# Mutating a nanobody against an Azospirillum cupin

A tryptophan in a target loop marks one side of this site, which continues across several strands bearing both nonpolar and charged side chains. The target is a cupin domain-containing protein from Azospirillum, possibly just one domain of it, and the binder is a 122-residue nanobody.

Target sequence: MAPATPKADVITWSNLPAQTADGVERRGFPGTGASLKHIVIKAGTAAPRHSHVHEQFVIVVEGRVLLTCEAGPVDLRPGMVIRFDPDAWHSADFIEDTVLIEVNLNPAG

Starting nanobody: QVQLVETGGGLVQAGGSLRLSCAASGNTSGIAWRGWYRQAPGKQRELVAAITPRSGANYADSVQGRFTISRDNAKNAVYLQMNSLTPEDTAVYFCNALALSEDRGLASEQYWGQGTQVTVSS

This is the structural model for those sequences.
Amino acid sequence: MAPATPKADVITWSNLPAQTADGVERRGFPGTGASLKHIVIKAGTAAPRHSHVHEQFVIVVEGRVLLTCEAGPVDLRPGMVIRFDPDAWHSADFIEDTVLIEVNLNPAG
Amino acid sequence: QVQLVETGGGLVQAGGSLRLSCAASGNTSGIAWRGWYRQAPGKQRELVAAITPRSGANYADSVQGRFTISRDNAKNAVYLQMNSLTPEDTAVYFCNALALSEDRGLASEQYWGQGTQVTVSS
Repeated sequence: MAPATPKADVITWSNLPAQTADGVERRGFPGTGASLKHIVIKAGTAAPRHSHVHEQFVIVVEGRVLLTCEAGPVDLRPGMVIRFDPDAWHSADFIEDTVLIEVNLNPAG
Repeated sequence: QVQLVETGGGLVQAGGSLRLSCAASGNTSGIAWRGWYRQAPGKQRELVAAITPRSGANYADSVQGRFTISRDNAKNAVYLQMNSLTPEDTAVYFCNALALSEDRGLASEQYWGQGTQVTVSS
């Protein structure tokens, strides 16, 4: 049996379907090792405390986020990235209209 | 410049309660985050509780359900109500504030109080 040809998939975030709720617009792009999300958030939105079973990186593309985590407050601005260990809690206040990219690592295997 | 002053620490019996206060003075208009930390002898400082205008209160797991952070904007003060205290809560408690700069190119500033001792006896 011949192995499958490796492929590249190109997307444009605005062409992907969005889920919109409570001032937050989410688009997903799943991969094998990780899933990416593009998230657009209106200023004044708050994300209550939560955590994830997976490792997560959050990239600020635009806007400003005041994040609270175990280490304390973080003023996240464009060009900054934060990484959460599995189960690391955090909450967020979106100071401005914000665009994030999340990289959500799939479980090992 | 922001100055933070803690009051309300002291000695209390296990099972008892204390209320800490942290007054802020100076140029407080940029403060967007207020919190309480504690540091027991020989341990790292840990976040105990935090409050923001919109996401509300966040607590360390060890104090959830026992401690309550609140704010009084007219007095520029935050409070930590500590109930059901145990000897493991013995520590110096520090208040902290983060002020956001209006210029995103400038770093946000954190301000610390001097600390107030809380001692919980058996």

Numbering runs sequentially along each chain, without an antibody scheme. All structures and changes in binding are computed, and no measurement confirms them.

At the start, the nanobody's framework L47 and CDR2 N58 rest on that tryptophan, target W89. Its other contacts come from all three CDRs and framework D61. Every mutation is in the nanobody, and each variant is compared with the current lead, initially the starting design.

## L98E/L100F

Problem: What is the binding consequence of L98E/L100F?

Solution: Greatly reduced predicted binding. In CDR3, L98 lies against target P73, and L100 against target R64, D75 and I95. The variant cannot be placed reliably, so its contacts are unknown. A charge beside proline may be costly, but neither mutation is tested alone.

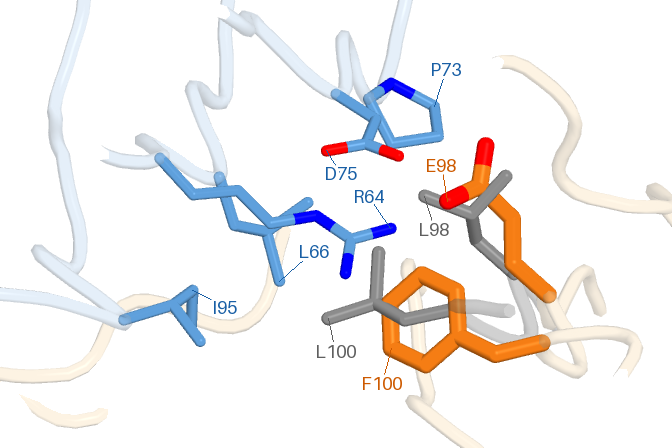
L98E/L100F laid onto the earlier pose near target R64, P73, D75 and I95, with old side chains gray, new ones orange and target residues blue. Dashes in these pictures mark polar contacts in a single prediction; the text counts only contacts that most of the models share.

## S55R/L100F

Problem: Does S55R/L100F lose or gain affinity?

Solution: It loses predicted affinity. CDR2 S55 hydrogen-bonds to target D93 through side chain and backbone, whereas arginine finds no stable partner. F100 keeps the leucine's neighbors, although CDR3 backbone bonds shift. Losing the serine's bonds is a plausible cause: an opposite charge helps little unless it is well placed.

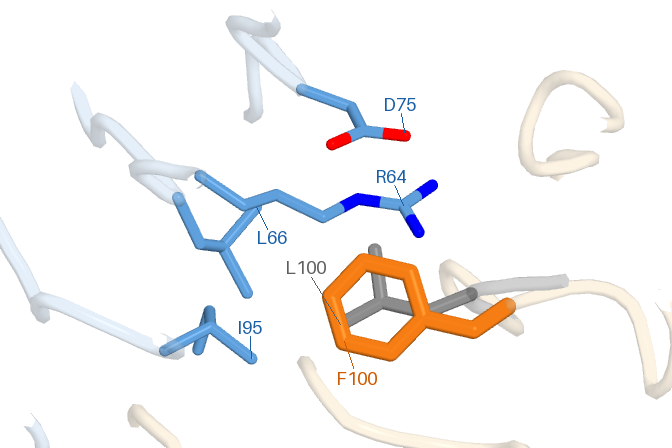
L100F with target R64, L66, D75 and I95.

## W33L/T52K

Problem: Could W33L/T52K weaken the interaction?

Solution: Yes, the model weakens it severely. CDR1 W33 covers target L66, T68, G72 and P73 and hydrogen-bonds to T68, while CDR2 T52 bonds to target D93. No dependable pose emerges for the variant. Leucine lacks tryptophan's breadth and hydrogen-bond donor, and lysine may crowd CDR2; either could matter.

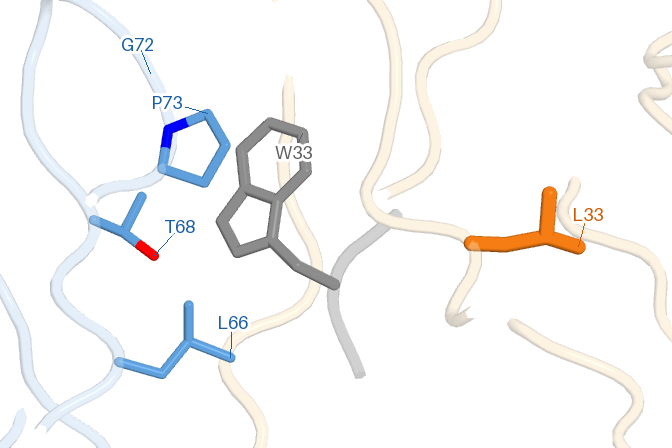
W33L laid onto the earlier pose, with target L66, T68, G72 and P73.

## R54L

Problem: Is R54L an upgrade?

Solution: Yes, a predicted upgrade, and it becomes the current lead. CDR2 R54 touches target G44 and makes a backbone hydrogen bond to target D93, but no salt bridge. Leucine keeps both contacts and also packs against D93, while nanobody S55 gains a bond to the target A92 backbone. A compact nonpolar side chain seems to fit better than an unpaired charge.

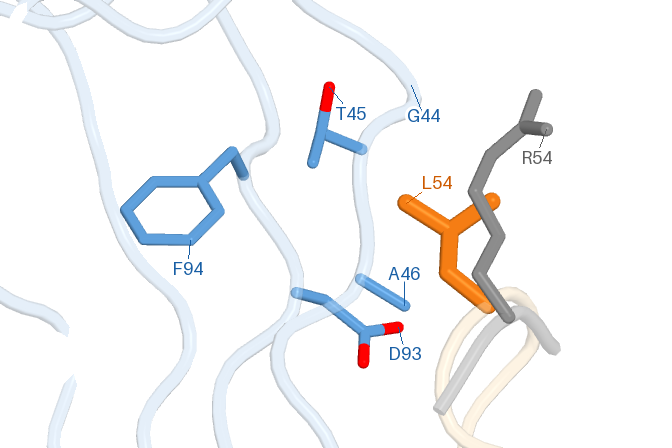
R54L with target G44, A46 and D93.

## S55H/R104I

Problem: How does S55H/R104I affect binding?

Solution: Predicted binding is reduced. Histidine gives up the serine's bonds to target A92 and D93, turning instead to target A46 and the A47 backbone. In CDR3, R104 forms a salt bridge with target E96 and contacts target G63, R77 and P78; isoleucine holds none of these. Both polar networks go, so the cost cannot be divided.

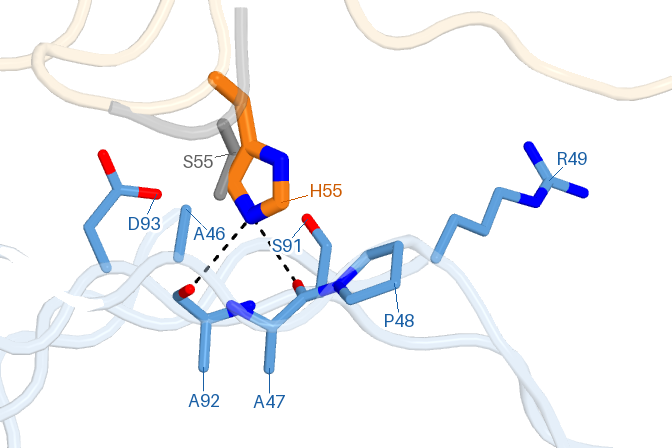
S55H with target A46, A47, A92 and D93.

## S55F/N96Q

Problem: Is affinity gained or lost with S55F/N96Q?

Solution: It is lost in the model. F55 lies against target A46 and P48 and keeps the backbone bond to target D93, but has no hydroxyl for side-chain bonds. At the base of CDR3, the longer Q96 packs against target P73, which asparagine only grazes. The added packing apparently fails to repay the lost hydrogen bonds.

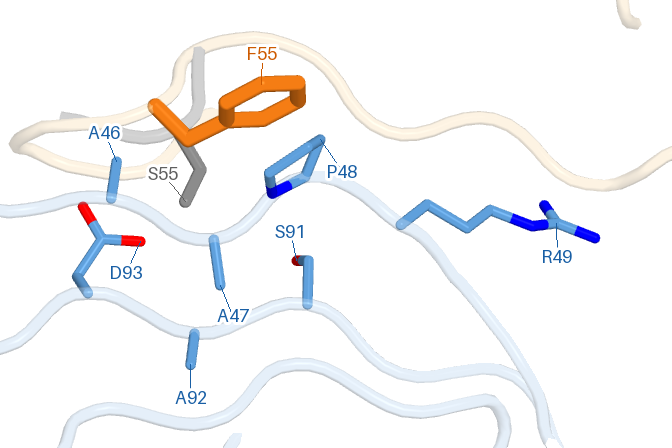
S55F with target A46, P48, A92 and D93.

## L54F/N58A

Problem: Might L54F/N58A loosen the complex?

Solution: Yes, it likely does, by prediction. Phenylalanine extends the leucine's contacts to target A46 and I95. However, A58 loses the asparagine's hydrogen bond to target S91, and nanobody L47 leaves target W89. The losses at that edge may outweigh the ring's reach, though F54 is not tested alone.

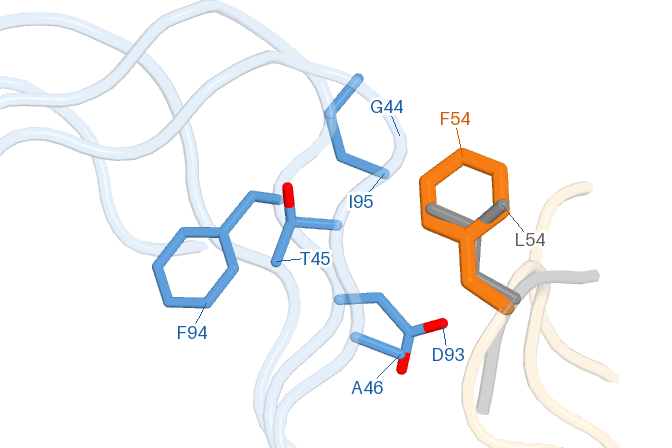
L54F with target G44, A46, D93 and I95.

## W33I/R104S

Problem: Does W33I/R104S count as an upgrade?

Solution: No, it is a large predicted downgrade, with no trustworthy pose. Isoleucine probably cannot span target L66 to P73 as tryptophan does, and serine cannot replace the arginine's salt bridge to target E96. Two well-connected residues change together, so neither takes the blame alone.

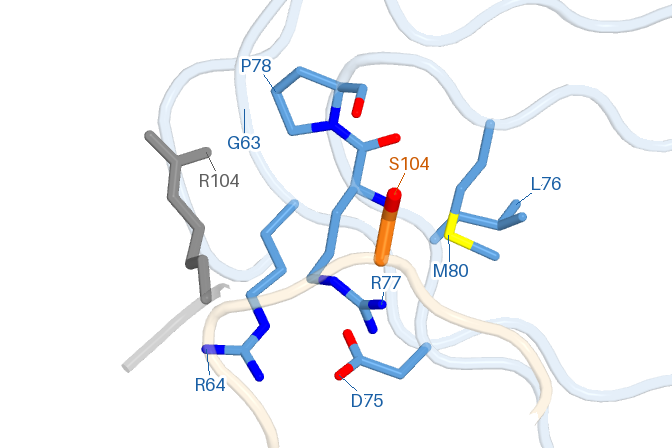
R104S laid onto the earlier pose, with target G63, R64, R77 and P78.

## A32Y/L106V

Problem: What does A32Y/L106V do to binding?

Solution: It enhances predicted binding and becomes the current lead, retaining R54L. CDR1 A32 scarcely reaches target L66, whereas tyrosine packs against target L66, D93 and I95 and hydrogen-bonds to D93. A ring tipped with a hydroxyl suits this mixed patch. In CDR3, V106 gains a backbone bond to target R77, which leucine only brushes, so both mutations may contribute.

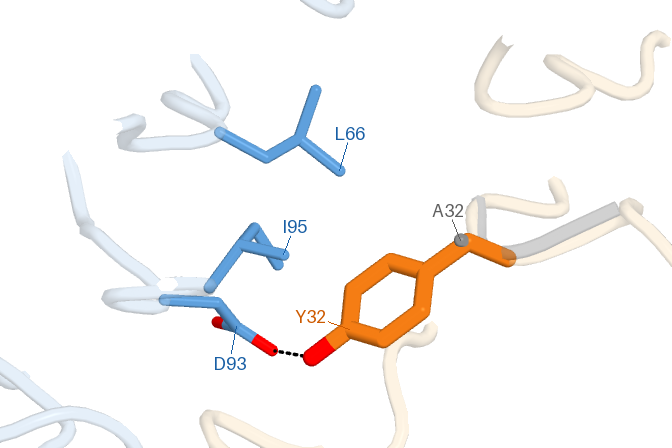
A32Y with target L66, D93 and I95.

## R104D/S108E

Problem: Does R104D/S108E gain or lose affinity?

Solution: It loses a great deal of predicted affinity, and its placement is uncertain. In the current lead, R104 pairs with target E96, and CDR3 S108 hydrogen-bonds to target R64, D75 and R77. The mutations put acids where they could face E96 and D75, making repulsion a reasonable explanation despite the target arginines nearby.

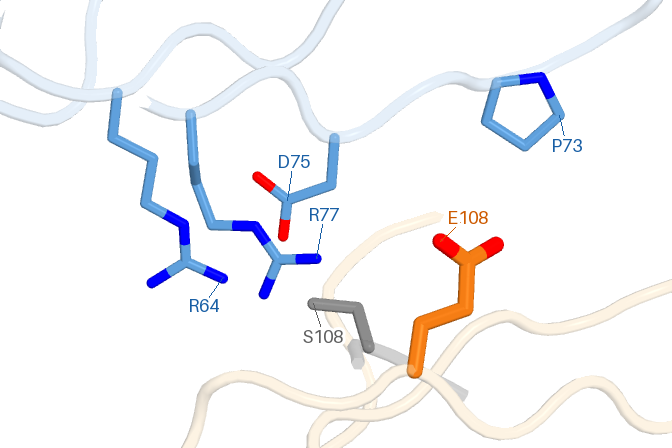
S108E with target R64, D75 and R77.

## T52A/G105A

Problem: Could T52A/G105A weaken the interaction?

Solution: Unlikely; it is predicted to strengthen it, and both mutations join the current lead. Alanine at 52 gives up the threonine's hydrogen bond to target D93, and CDR3 position 105 has no lasting target contact before or after. Elsewhere, nanobody R104 gains a salt bridge to target E62, while a few hydrogen bonds disappear. Direct contacts do not explain the gain; replacing glycine may steady the loop.

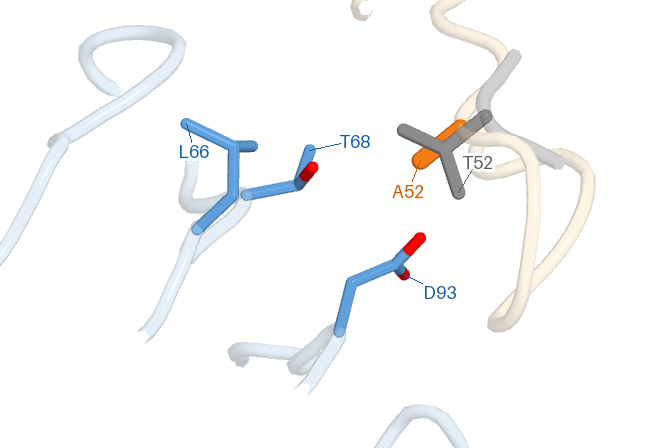
T52A with target L66, T68 and D93.

## Y32S/L54R

Problem: Is Y32S/L54R an upgrade?

Solution: No, a predicted downgrade. Serine barely reaches target L66 and loses the tyrosine's hold on target D93 and I95. Arginine at 54 keeps its backbone bond but no longer packs against D93. Both changes plausibly hurt, and the second reverses a mutation that helps on its own.

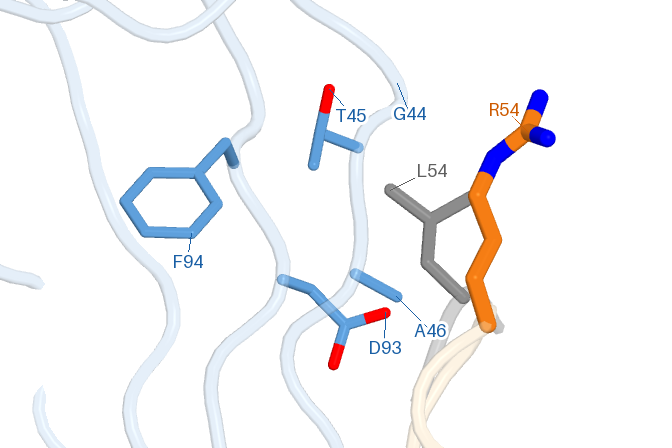
L54R with target G44, A46 and D93.

## S101Y

Problem: What is the binding consequence of S101Y?

Solution: Predicted binding is about the same, so the current lead keeps serine. This CDR3 position bonds to target R64 through its backbone, which tyrosine does equally well. Nanobody A107 gains contacts with target R64 and R77 while R104 loses several, and these shifts may cancel.

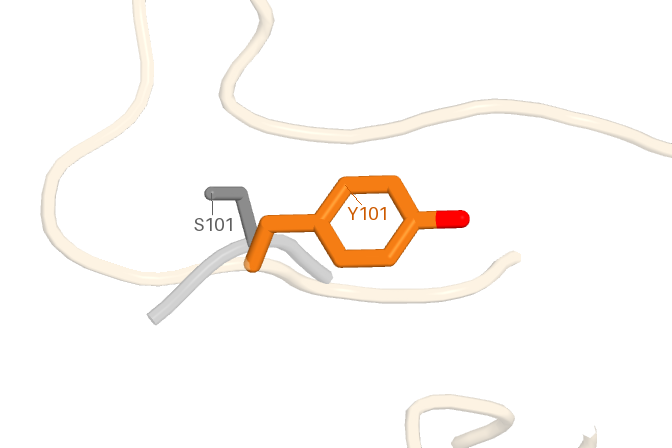
Close-up of S101Y, with no target residue near enough to draw.

## Y32E

Problem: Does Y32E lose or gain affinity?

Solution: It loses predicted affinity. Glutamate only skims target L66, giving up the ring's packing and the hydrogen bond to target D93. Its charge may also be unwelcome beside that aspartate. As a lone mutation, it supports a role for the tyrosine itself.

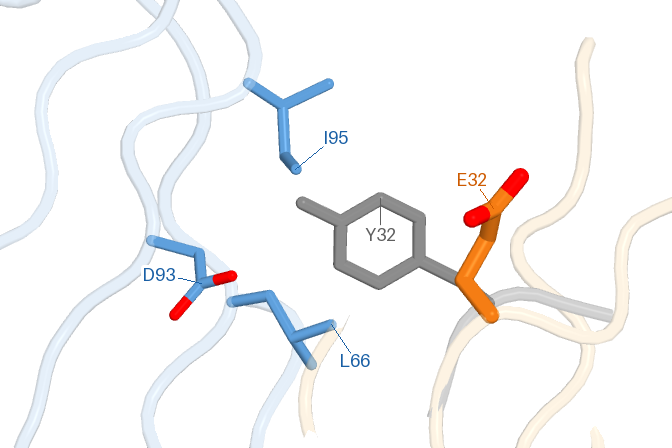
Y32E with target L66, D93 and I95.

## Y32T/S55G

Problem: Might Y32T/S55G weaken binding?

Solution: Yes, the predicted loss is large. Threonine hardly touches target L66, and glycine loses both of the serine's bonds to target D93. With the tyrosine's bond also gone, D93 is stripped of partners from CDR1 and CDR2 at once, which may explain the size of the drop.

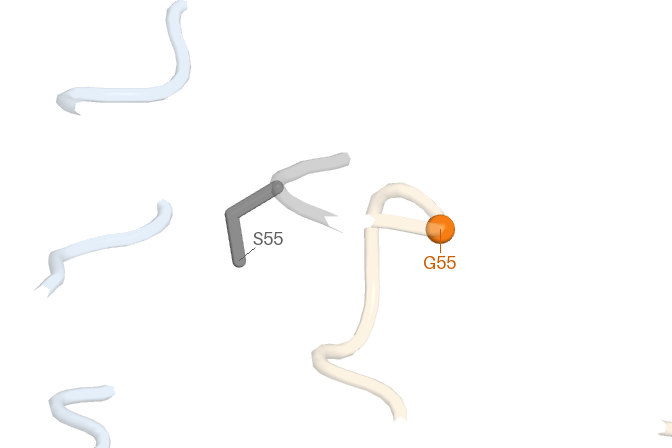
S55G, with the old binder laid onto the new pose and no target residue near enough to draw.

## Y32R/R104G

Problem: Is Y32R/R104G an upgrade?

Solution: No, the model marks it as a downgrade. R32 just grazes target I95 and forms no salt bridge with target D93, so length and positive charge do not seem to replace the ring. G104 keeps the backbone bond to target R77 but loses the salt bridges to target E62 and E96. Either loss could contribute.

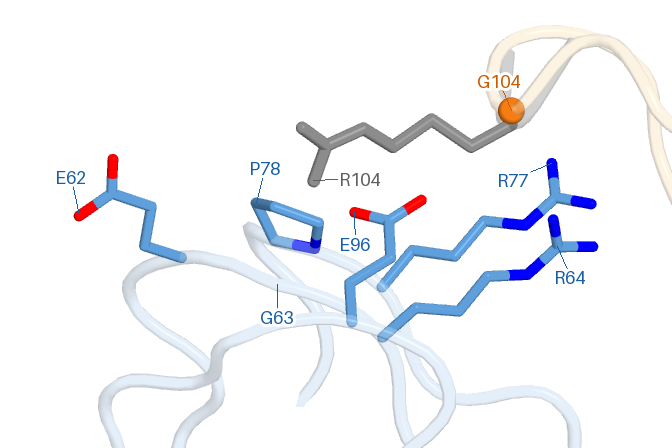
R104G with target E62, R64, R77 and E96.

## What the target wants from a binder

The best design carries A32Y/T52A/R54L/G105A/L106V. It is predicted to bind far better than the start, with a confidently modelled interface.

Final nanobody: QVQLVETGGGLVQAGGSLRLSCAASGNTSGIYWRGWYRQAPGKQRELVAAIAPLSGANYADSVQGRFTISRDNAKNAVYLQMNSLTPEDTAVYFCNALALSEDRAVASEQYWGQGTQVTVSS

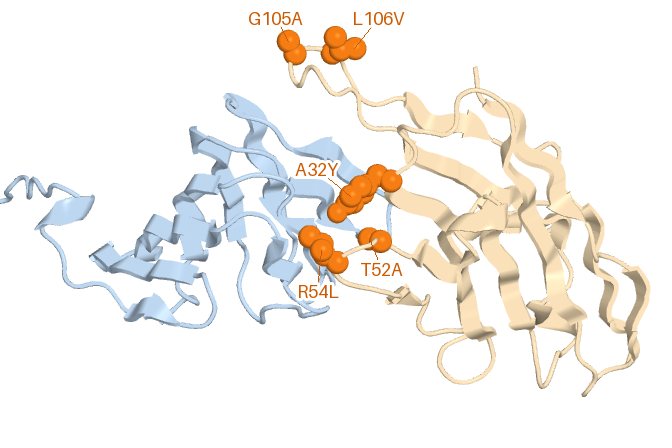
The final complex, with the target pale blue, the binder pale orange and side chains that differ from the start as orange spheres.

The predictions favor two aromatics in CDR1: Y32 across target L66, D93 and I95, and W33 over target L66, T68, G72 and P73. In CDR2, they favor leucine over arginine at 54 and a small hydroxyl, S55, for target D93. Nanobody L47 and N58 cover target W89, N58 bonds to target S91, and nanobody D61 pairs with target R49.

In CDR3, the favored design keeps nonpolar L98 and L100 against target P73 and I95, positive R104 between target E62 and E96, and neutral S108 beside target D75. Position 101 contacts the target through its backbone and accepts serine or tyrosine.

The predictions argue against small or charged residues at 32, aliphatic replacements for W33, exchanging S55 for glycine or bulky residues, removing R104's charge, and adding acids to CDR3. Only the advice on 32, 54 and 101 draws on single mutations; the rest is inferred from pairs and modelled contacts.